Side-chain swaps in a minibinder for a DUF2283 domain-containing protein

The target was a DUF2283 domain-containing protein, with this sequence: MKMFYDPEVDALTIILVEDKAEESEEVLPNVIFDYSKDGKVISIEILKAKKTLEALENLNKLLEAVGRP

The starting design was a 94-residue minibinder: MSLLEEADRMIAEVESVSDAEEKAAIIEGFMEKVKRDSEAGRKVHEAFKRFVSIVKQYEAAKGSGDEDFYRLVLNVALVALMILIREYAKEVDQ

Structure prediction before any mutation:
């Protein structure tokens, strides 16, 4: 697994498996999954990473705080 | 009960369990209500298929140094799927 952060464009890339990307999908705003031909996720690209990661963390905490008091 | 209300009850049940395979099983039970005869329904089925695949990847990564990254992938996929399910349910309820 490799992680690469480009500070000039604030983009984070996480490579889970080194394989050829067959298809890509923006599954949430600024979050892109890359898939192999067998349908496995092999890498993630997170654009505007500082704000996007903060938004994902806040959403997860909000769900935990509200969902089951 | 409207389909959106049923979807929101399913989402609450998913949030009440921590195990990824249990979450998938709960969602699978709701998928019987999602028809494939609309674009929205087909998108939900495709997203569920990808979610199940991601659960398998996460389960295989548990206990490894990669677990946290696969957990991030799983959580993002779950949110995306819940959004699509609620959009489908809203269309059906119209």
């Amino acid at each position: 697994m490799k992680m690469f952060y480009d500070p000039e464009v604030d983009a984070l890339t996480i490579i889970l498996v080194e394989d050829k990307a067959e298809e890509s999908e923006e599954v949430l705003p600024n979050v892109i999954f890359d898939y192999s031909k067998d349908g496995k996720v092999i890498s993630i690209e997170i654009l505007k990473a500082k704000k996007t990661l903060e938004a994902l963390e806040n959403l997860n905490k909000l769900l935990e705080a509200v969902g089951r008091p | 009960m409207s389909l959106l209300e049923e979807a929101d009850r399913m989402i609450a049940e998913v949030e009440s369990v921590s195990d990824a395979e249990e979450k998938a099983a709960i969602i699978e039970g709701f998928m019987e209500k999602v028809k494939r005869d609309s674009e929205a329904g087909r998108k939900v089925h495709e997203a569920f298929k990808r979610f199940v695949s991601i659960v398998k990847q996460y389960e295989a990564a548990k206990g490894s140094g990669d677990e946290d990254f696969y957990r991030l992938v799983l959580n993002v996929a779950l949110v995306a799927l819940m959004i699509l399910i609620r959009e489908y349910a809203k269309e059906v309820d119209q």

Every structure here, and every verdict on whether a swap strengthened, weakened or maintained binding, came from computation rather than measurement.

Round 1. We began with p.Val44Ala, in the binder's third helix, and it was predicted to be harmless. Neither valine nor the smaller alanine kept up any contact with the target, so trimming this side chain took nothing from the interface. The starting design remained the parent sequence, the best so far and the basis for the next swap.

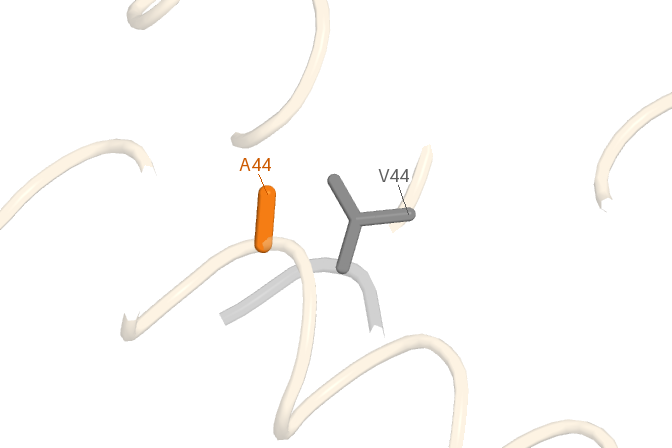
The p.Val44Ala swap, with the old side chain gray and the new one orange; target residues, blue in these close-ups, are too distant to appear here. Each close-up shows one of several predicted models, with close polar atoms joined by dashes; some don't hold up in repeat predictions, and the text doesn't count them.

Round 2. Further along that helix came p.Arg50Gln, which was predicted to bind far worse. Arginine had formed salt bridges with Glu23 and Glu25, on a strand of the target, and had rested against the target's Tyr35. Glutamine can make hydrogen bonds but has no charge to offer an acidic patch. That probably explained the loss, although the variant could not be reliably placed on the target.

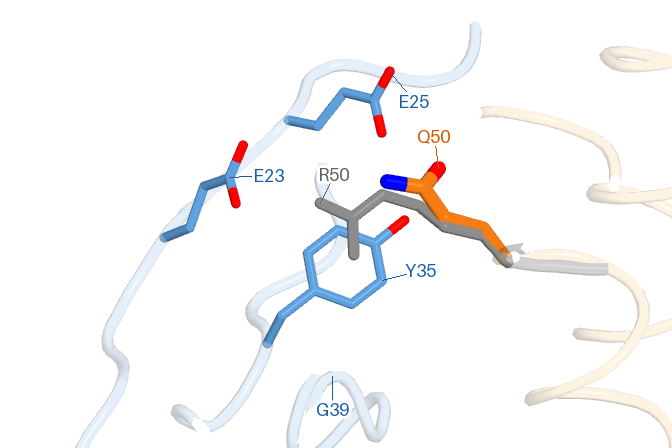
The p.Arg50Gln variant laid onto the parent's pose, beside target Glu23, Glu25 and Tyr35.

Round 3. The swap p.Ala80Leu, in the fourth helix, ranked far lower than the parent sequence. Alanine's methyl group had sat against the target's Val27 and Leu28, whereas with leucine no trustworthy arrangement of the complex emerged. A hydrophobic neighborhood does not always have room for a larger hydrophobic residue, and the helix presumably lay too close to the target here.

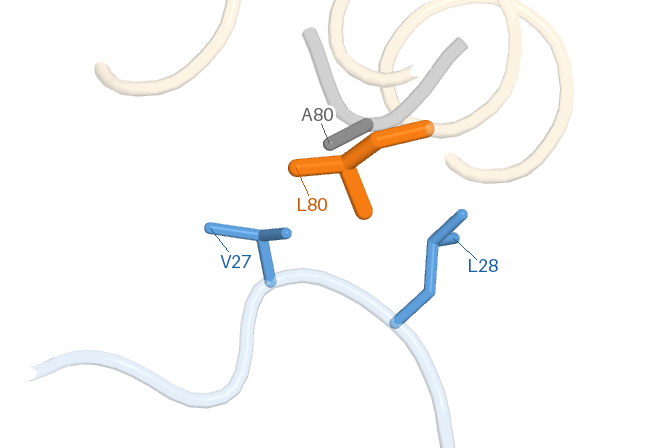
The p.Ala80Leu swap next to target Val27 and Leu28.

Round 4. In the first helix, p.Glu13Arg left the ranking about where it was. This was a full reversal of charge, but neither side chain engaged the target in a sustained way, so there was no pairing to break or gain. The swap was not kept.

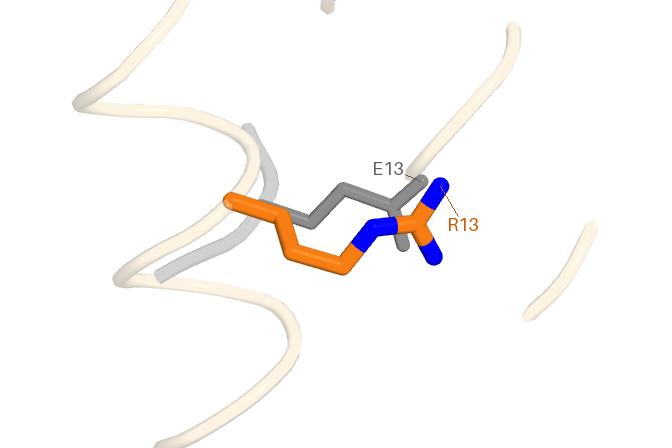
The p.Glu13Arg swap, with no target residue near enough to draw.

Round 5. With p.Arg50Met, the design was predicted to bind much worse. Methionine is long and flexible, and could in principle mimic the stem of arginine against the target's Tyr35, but it cannot form salt bridges with Glu23 and Glu25. Its binding pose was uncertain. Length without charge, it seemed, was not enough.

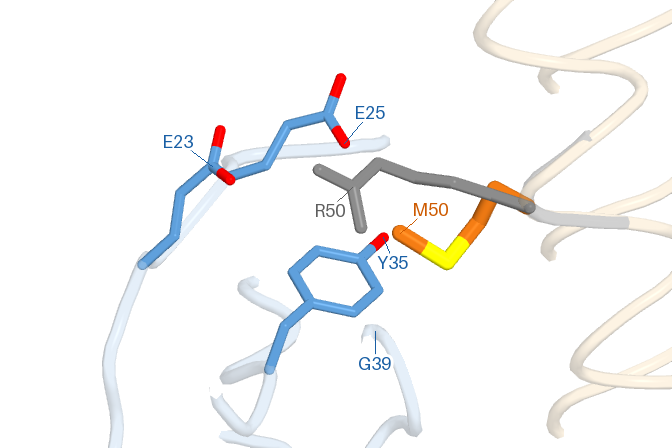
The p.Arg50Met variant overlaid on the parent's pose, near target Glu23, Glu25 and Tyr35.

Round 6. Next was p.Ser16Thr, in the first helix, predicted to be neutral. Threonine retained the hydroxyl and added a methyl group, but like serine it made no lasting contact with the target. We stayed with the starting design.

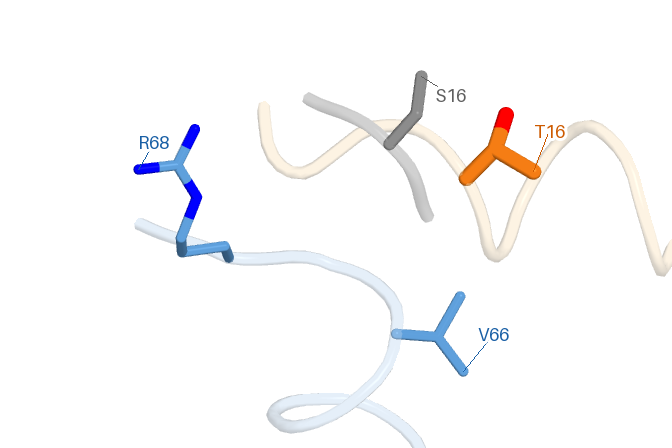
The p.Ser16Thr swap, with target Val66 and Arg68 nearby.

Round 7. The fourth-helix swap p.Val76Arg was predicted to be very harmful. Valine had nestled among the target's Leu28, Phe33 and Leu56, where strand and helix residues together make a hydrophobic surface. No dependable pose was found for the arginine variant. Burying a long, charged side chain there would likely cost both space and the water that normally surrounds the charge.

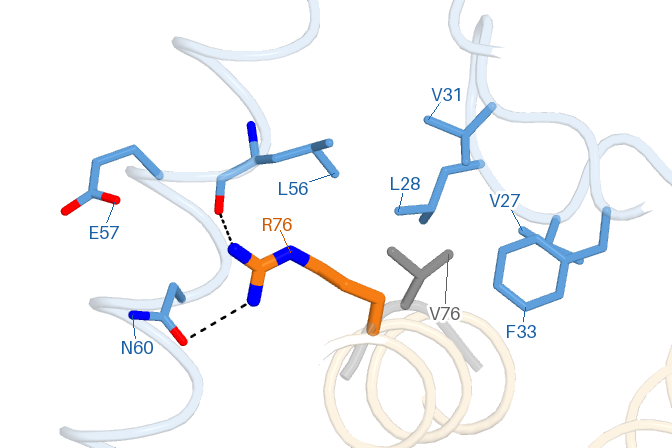
The p.Val76Arg swap among target residues including Leu28, Phe33 and Leu56.

Round 8. One helical turn away, p.Val73Tyr also ranked far lower. This valine had fitted against the target's Phe33, Val41 and Ile44, and with tyrosine the position of the binder became uncertain. The likeliest reading was that a site suited to a compact, branched residue could not accommodate a large ring with a polar tip.

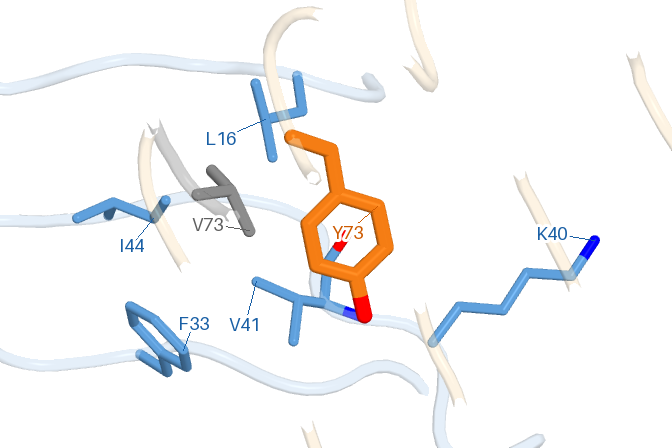
The p.Val73Tyr swap facing target Phe33, Val41 and Ile44.

Round 9. Back in the third helix, p.Arg50Phe was predicted to bind far worse. An aromatic ring might have taken over arginine's packing against the target's Tyr35, but it had nothing to offer Glu23 and Glu25, and the complex could not be modelled with confidence. Polar, aliphatic and aromatic replacements had now all fared badly, which pointed to the charge they all lacked.

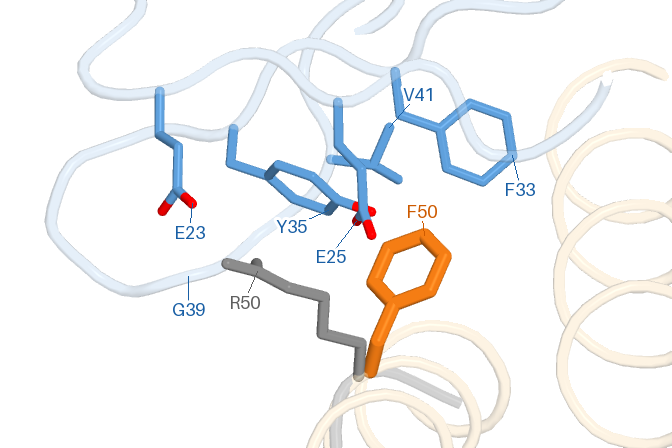
The p.Arg50Phe variant set onto the parent's pose, with target Glu23, Glu25, Phe33 and Tyr35.

Round 10. The swap p.Tyr70His, in the fourth helix, ranked lower. Histidine still lay against Leu16, in a target loop, as tyrosine had, but the binder shifted. Binder Asp66 moved from target Met1 to Leu16, while binder Ile54 lost target Phe33 and binder Phe69 lost target Met3. The binder's Asp8 and Ala12 newly reached the target's Val66 and Gly67. The smaller, more polar ring may have been a poorer support for the original pose.

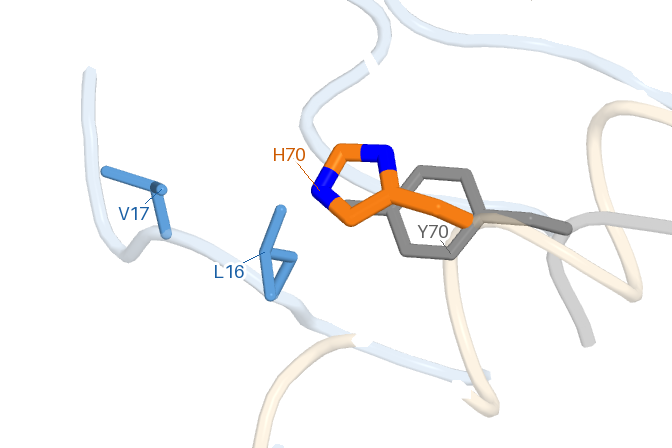
The p.Tyr70His swap beside target Leu16 and Val17.

Round 11. Then came p.Val79Met, in the fourth helix, and it was predicted to bind far better. Valine had touched the target's Leu28 and Leu59. Methionine gave up Leu28 and stretched along the target's helix, against Leu56, Leu59, Asn60 and Leu63. Its flexible, nonpolar chain apparently covered surface that valine was too short to reach. Elsewhere, binder Asp8, Ala12 and Ala77 gained target Val66, Gly67 and Phe33, respectively, while binder Val73 lost target Ile44 and binder Val76 lost target Leu28. This variant became the parent sequence.

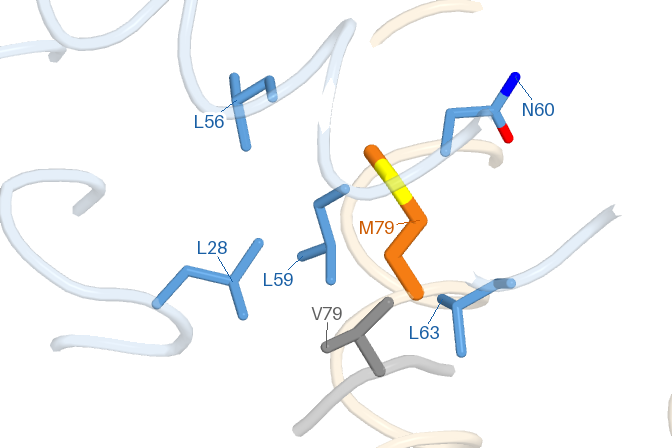
The p.Val79Met swap with target Leu28, Leu56, Leu59, Asn60 and Leu63.

Round 12. Against that new parent, p.Tyr70Val ranked far lower. Tyrosine had leaned on the target's Leu16, which valine only grazed. Taken with the histidine result, this suggested that position 70 needed a large side chain to reach the loop, and that being hydrophobic did not make up for being short.

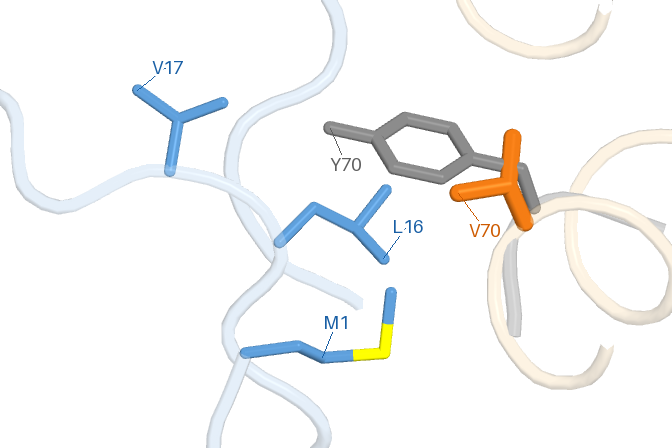
The p.Tyr70Val swap near target Met1, Leu16 and Val17.

Round 13. Also in the fourth helix, p.Leu72His was predicted to be very harmful. Leucine had only brushed the target's Ile14, and histidine held no steady contact at all. Binder Val73 regained target Ile44, but binder Ala80 lost target Val27. These modest changes hardly accounted for so large a drop; perhaps a polar ring was poorly tolerated beside this hydrophobic part of the target.

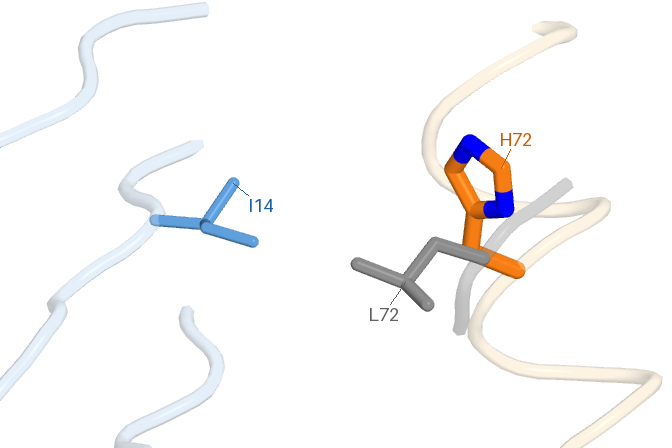
The p.Leu72His swap alongside target Ile14.

Round 14. The swap p.Arg50His was predicted to bind far worse than the parent sequence. In that parent, arginine paired with the target's Glu23 and lay against Tyr35; the histidine variant gave no convincing pose. Histidine is often grouped with the basic residues, but it is shorter than arginine and mostly uncharged at neutral pH, so it probably could not sustain the salt bridge.

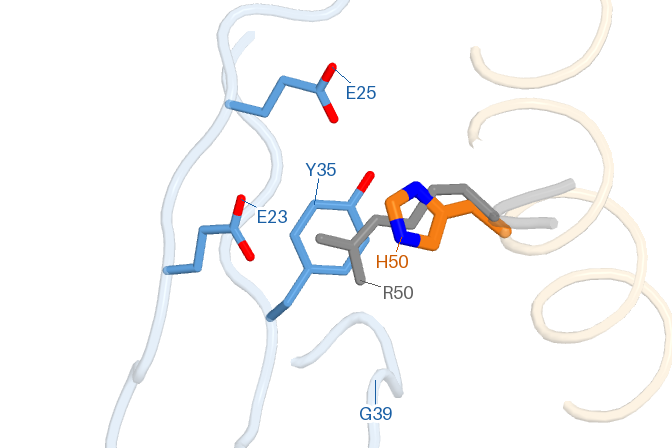
The p.Arg50His swap with target Glu23, Glu25 and Tyr35.

Round 15. With p.Leu72Phe, the design ranked higher. Where leucine had scarcely reached the target's Ile14, phenylalanine settled against Ile44 and Ile46 on a target strand. Binder Val73 also recovered target Ile44, though binder Ala77 lost target Phe33. A broad, nonpolar ring seemed to fill space that leucine had left open, without histidine's polarity. The swap joined Met79 in the parent sequence.

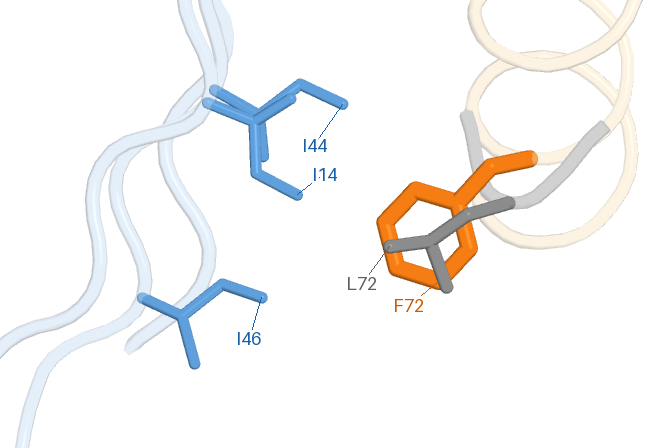
The p.Leu72Phe swap beside target Ile14, Ile44 and Ile46.

Round 16. In the third helix, p.Ile54Leu was predicted to bind worse. Isoleucine had touched both Phe33 and Val41 of the target, and leucine kept only Val41. Binder Ala77 picked up target Phe33, while binder Val73 let go of target Val41. Because the two side chains are isomers, the difference probably lay in shape, with isoleucine's branch near the backbone fitting better against Phe33.

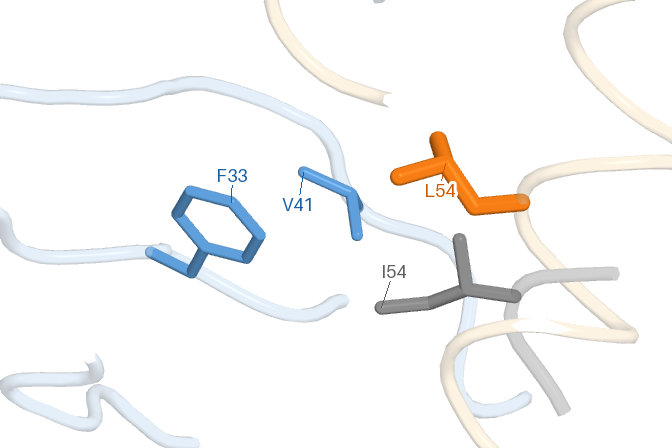
The p.Ile54Leu swap next to target Phe33 and Val41.

Round 17. The swap p.Arg50Lys was predicted to be harmless. In this parent, arginine formed a salt bridge with the target's Glu25 and packed against both that residue and Val27. Lysine also lay along Glu25, and paired with both Glu23 and Glu25. This supported the inference that the site called for a positive charge on a long side chain. With no clear gain from lysine, arginine stayed.

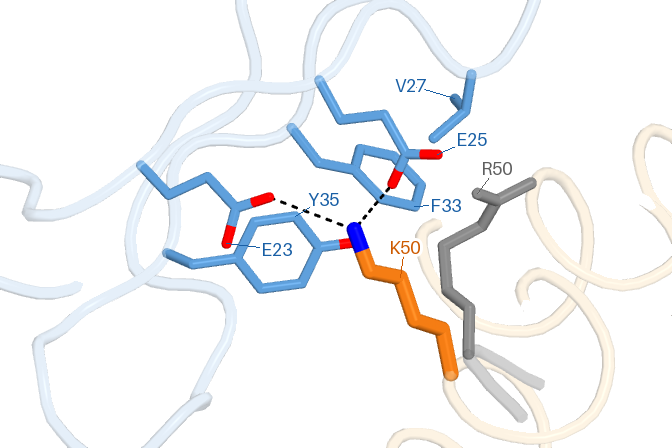
The p.Arg50Lys swap among target Glu23, Glu25, Val27 and Tyr35.

Round 18. In the fourth helix, p.Phe69Ala was predicted to be helpful. Phenylalanine had touched the target's Met1, Ile14, Leu16, Val41, Ser43 and Ile44, whereas alanine retained only Met1, and binder Ile54 lost target Val41 as well. The contacts did not explain the improvement. One possibility was that the ring had been crowded, especially with Phe72 now one turn away, but that was not tested. Ala69 was carried into the parent sequence.

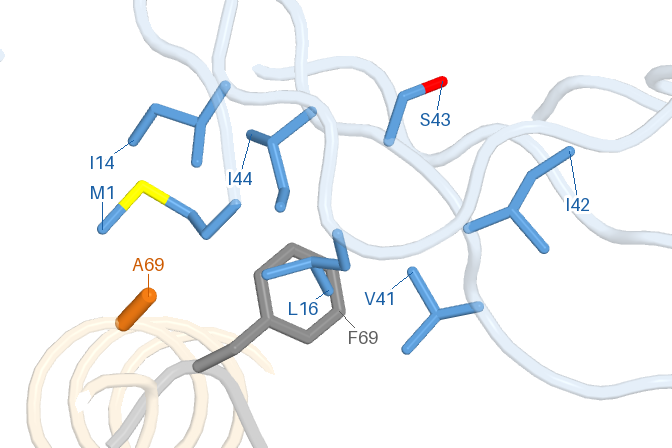
The p.Phe69Ala swap with target Met1, Ile14, Leu16, Val41, Ser43 and Ile44.

Round 19. The swap p.Glu6Gln, in the first helix, ranked about level with the parent sequence. It removed a negative charge while preserving size, at a position where neither residue had a stable partner on the target. It was not retained.

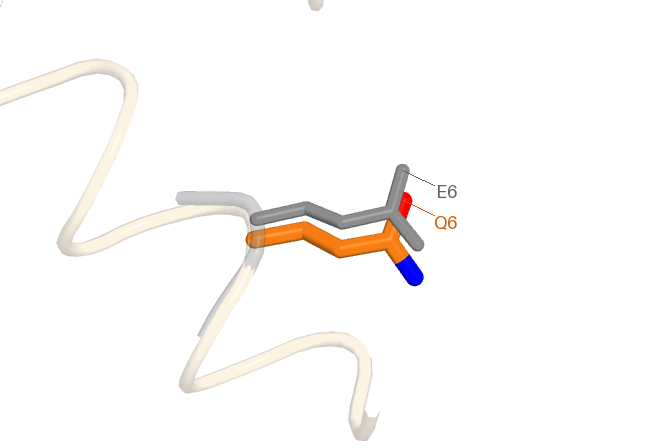
The p.Glu6Gln swap, with no target residue within drawing range.

The best design overall was therefore the one from round 18, combining p.Val79Met, p.Leu72Phe and p.Phe69Ala. It was predicted to bind far better than the starting design, and its interface was modelled with confidence.

Its sequence was: MSLLEEADRMIAEVESVSDAEEKAAIIEGFMEKVKRDSEAGRKVHEAFKRFVSIVKQYEAAKGSGDEDAYRFVLNVALMALMILIREYAKEVDQ

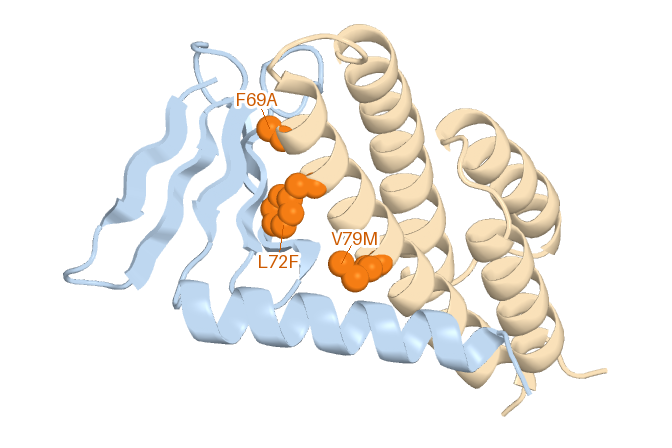
The whole final complex, with the target pale blue, the binder pale orange and the side chains that differ from the start shown as orange spheres.

What the predictions favored for this target was, above all, a hydrophobic face on the binder's fourth helix, sized position by position. Long, flexible Met79 followed the target's helix from Leu56 to Leu63. Large, nonpolar Phe72 lay against target Ile14, Ile46, Leu53 and Leu56 in the final model, and Tyr70 supplied the reach to target Leu16. Between these, compact residues were preferred: Val73 against target Phe33, Val41 and Ile44, Val76 against Phe33, and Ala80 against Val27 and Leu28. At position 69, alanine outranked phenylalanine, at least with Phe72 and Met79 present.

On the third helix, the predictions favored arginine or lysine at position 50, facing the target's Glu23 and Glu25, and isoleucine over leucine at 54, against target Phe33. Binder Gln57 hydrogen-bonded to the backbone of target Val41, and binder Met82, Ile83 and Arg86 extended the packing along the target's helix, but their importance went untested. The swaps at binder positions 6, 13, 16 and 44, which had no steady hold on the target, made little difference. The changes to avoid, by these predictions, were losing the positive charge at 50, shrinking Tyr70, adding bulk at 73 or 80, and putting a polar or charged side chain at 72 or 76.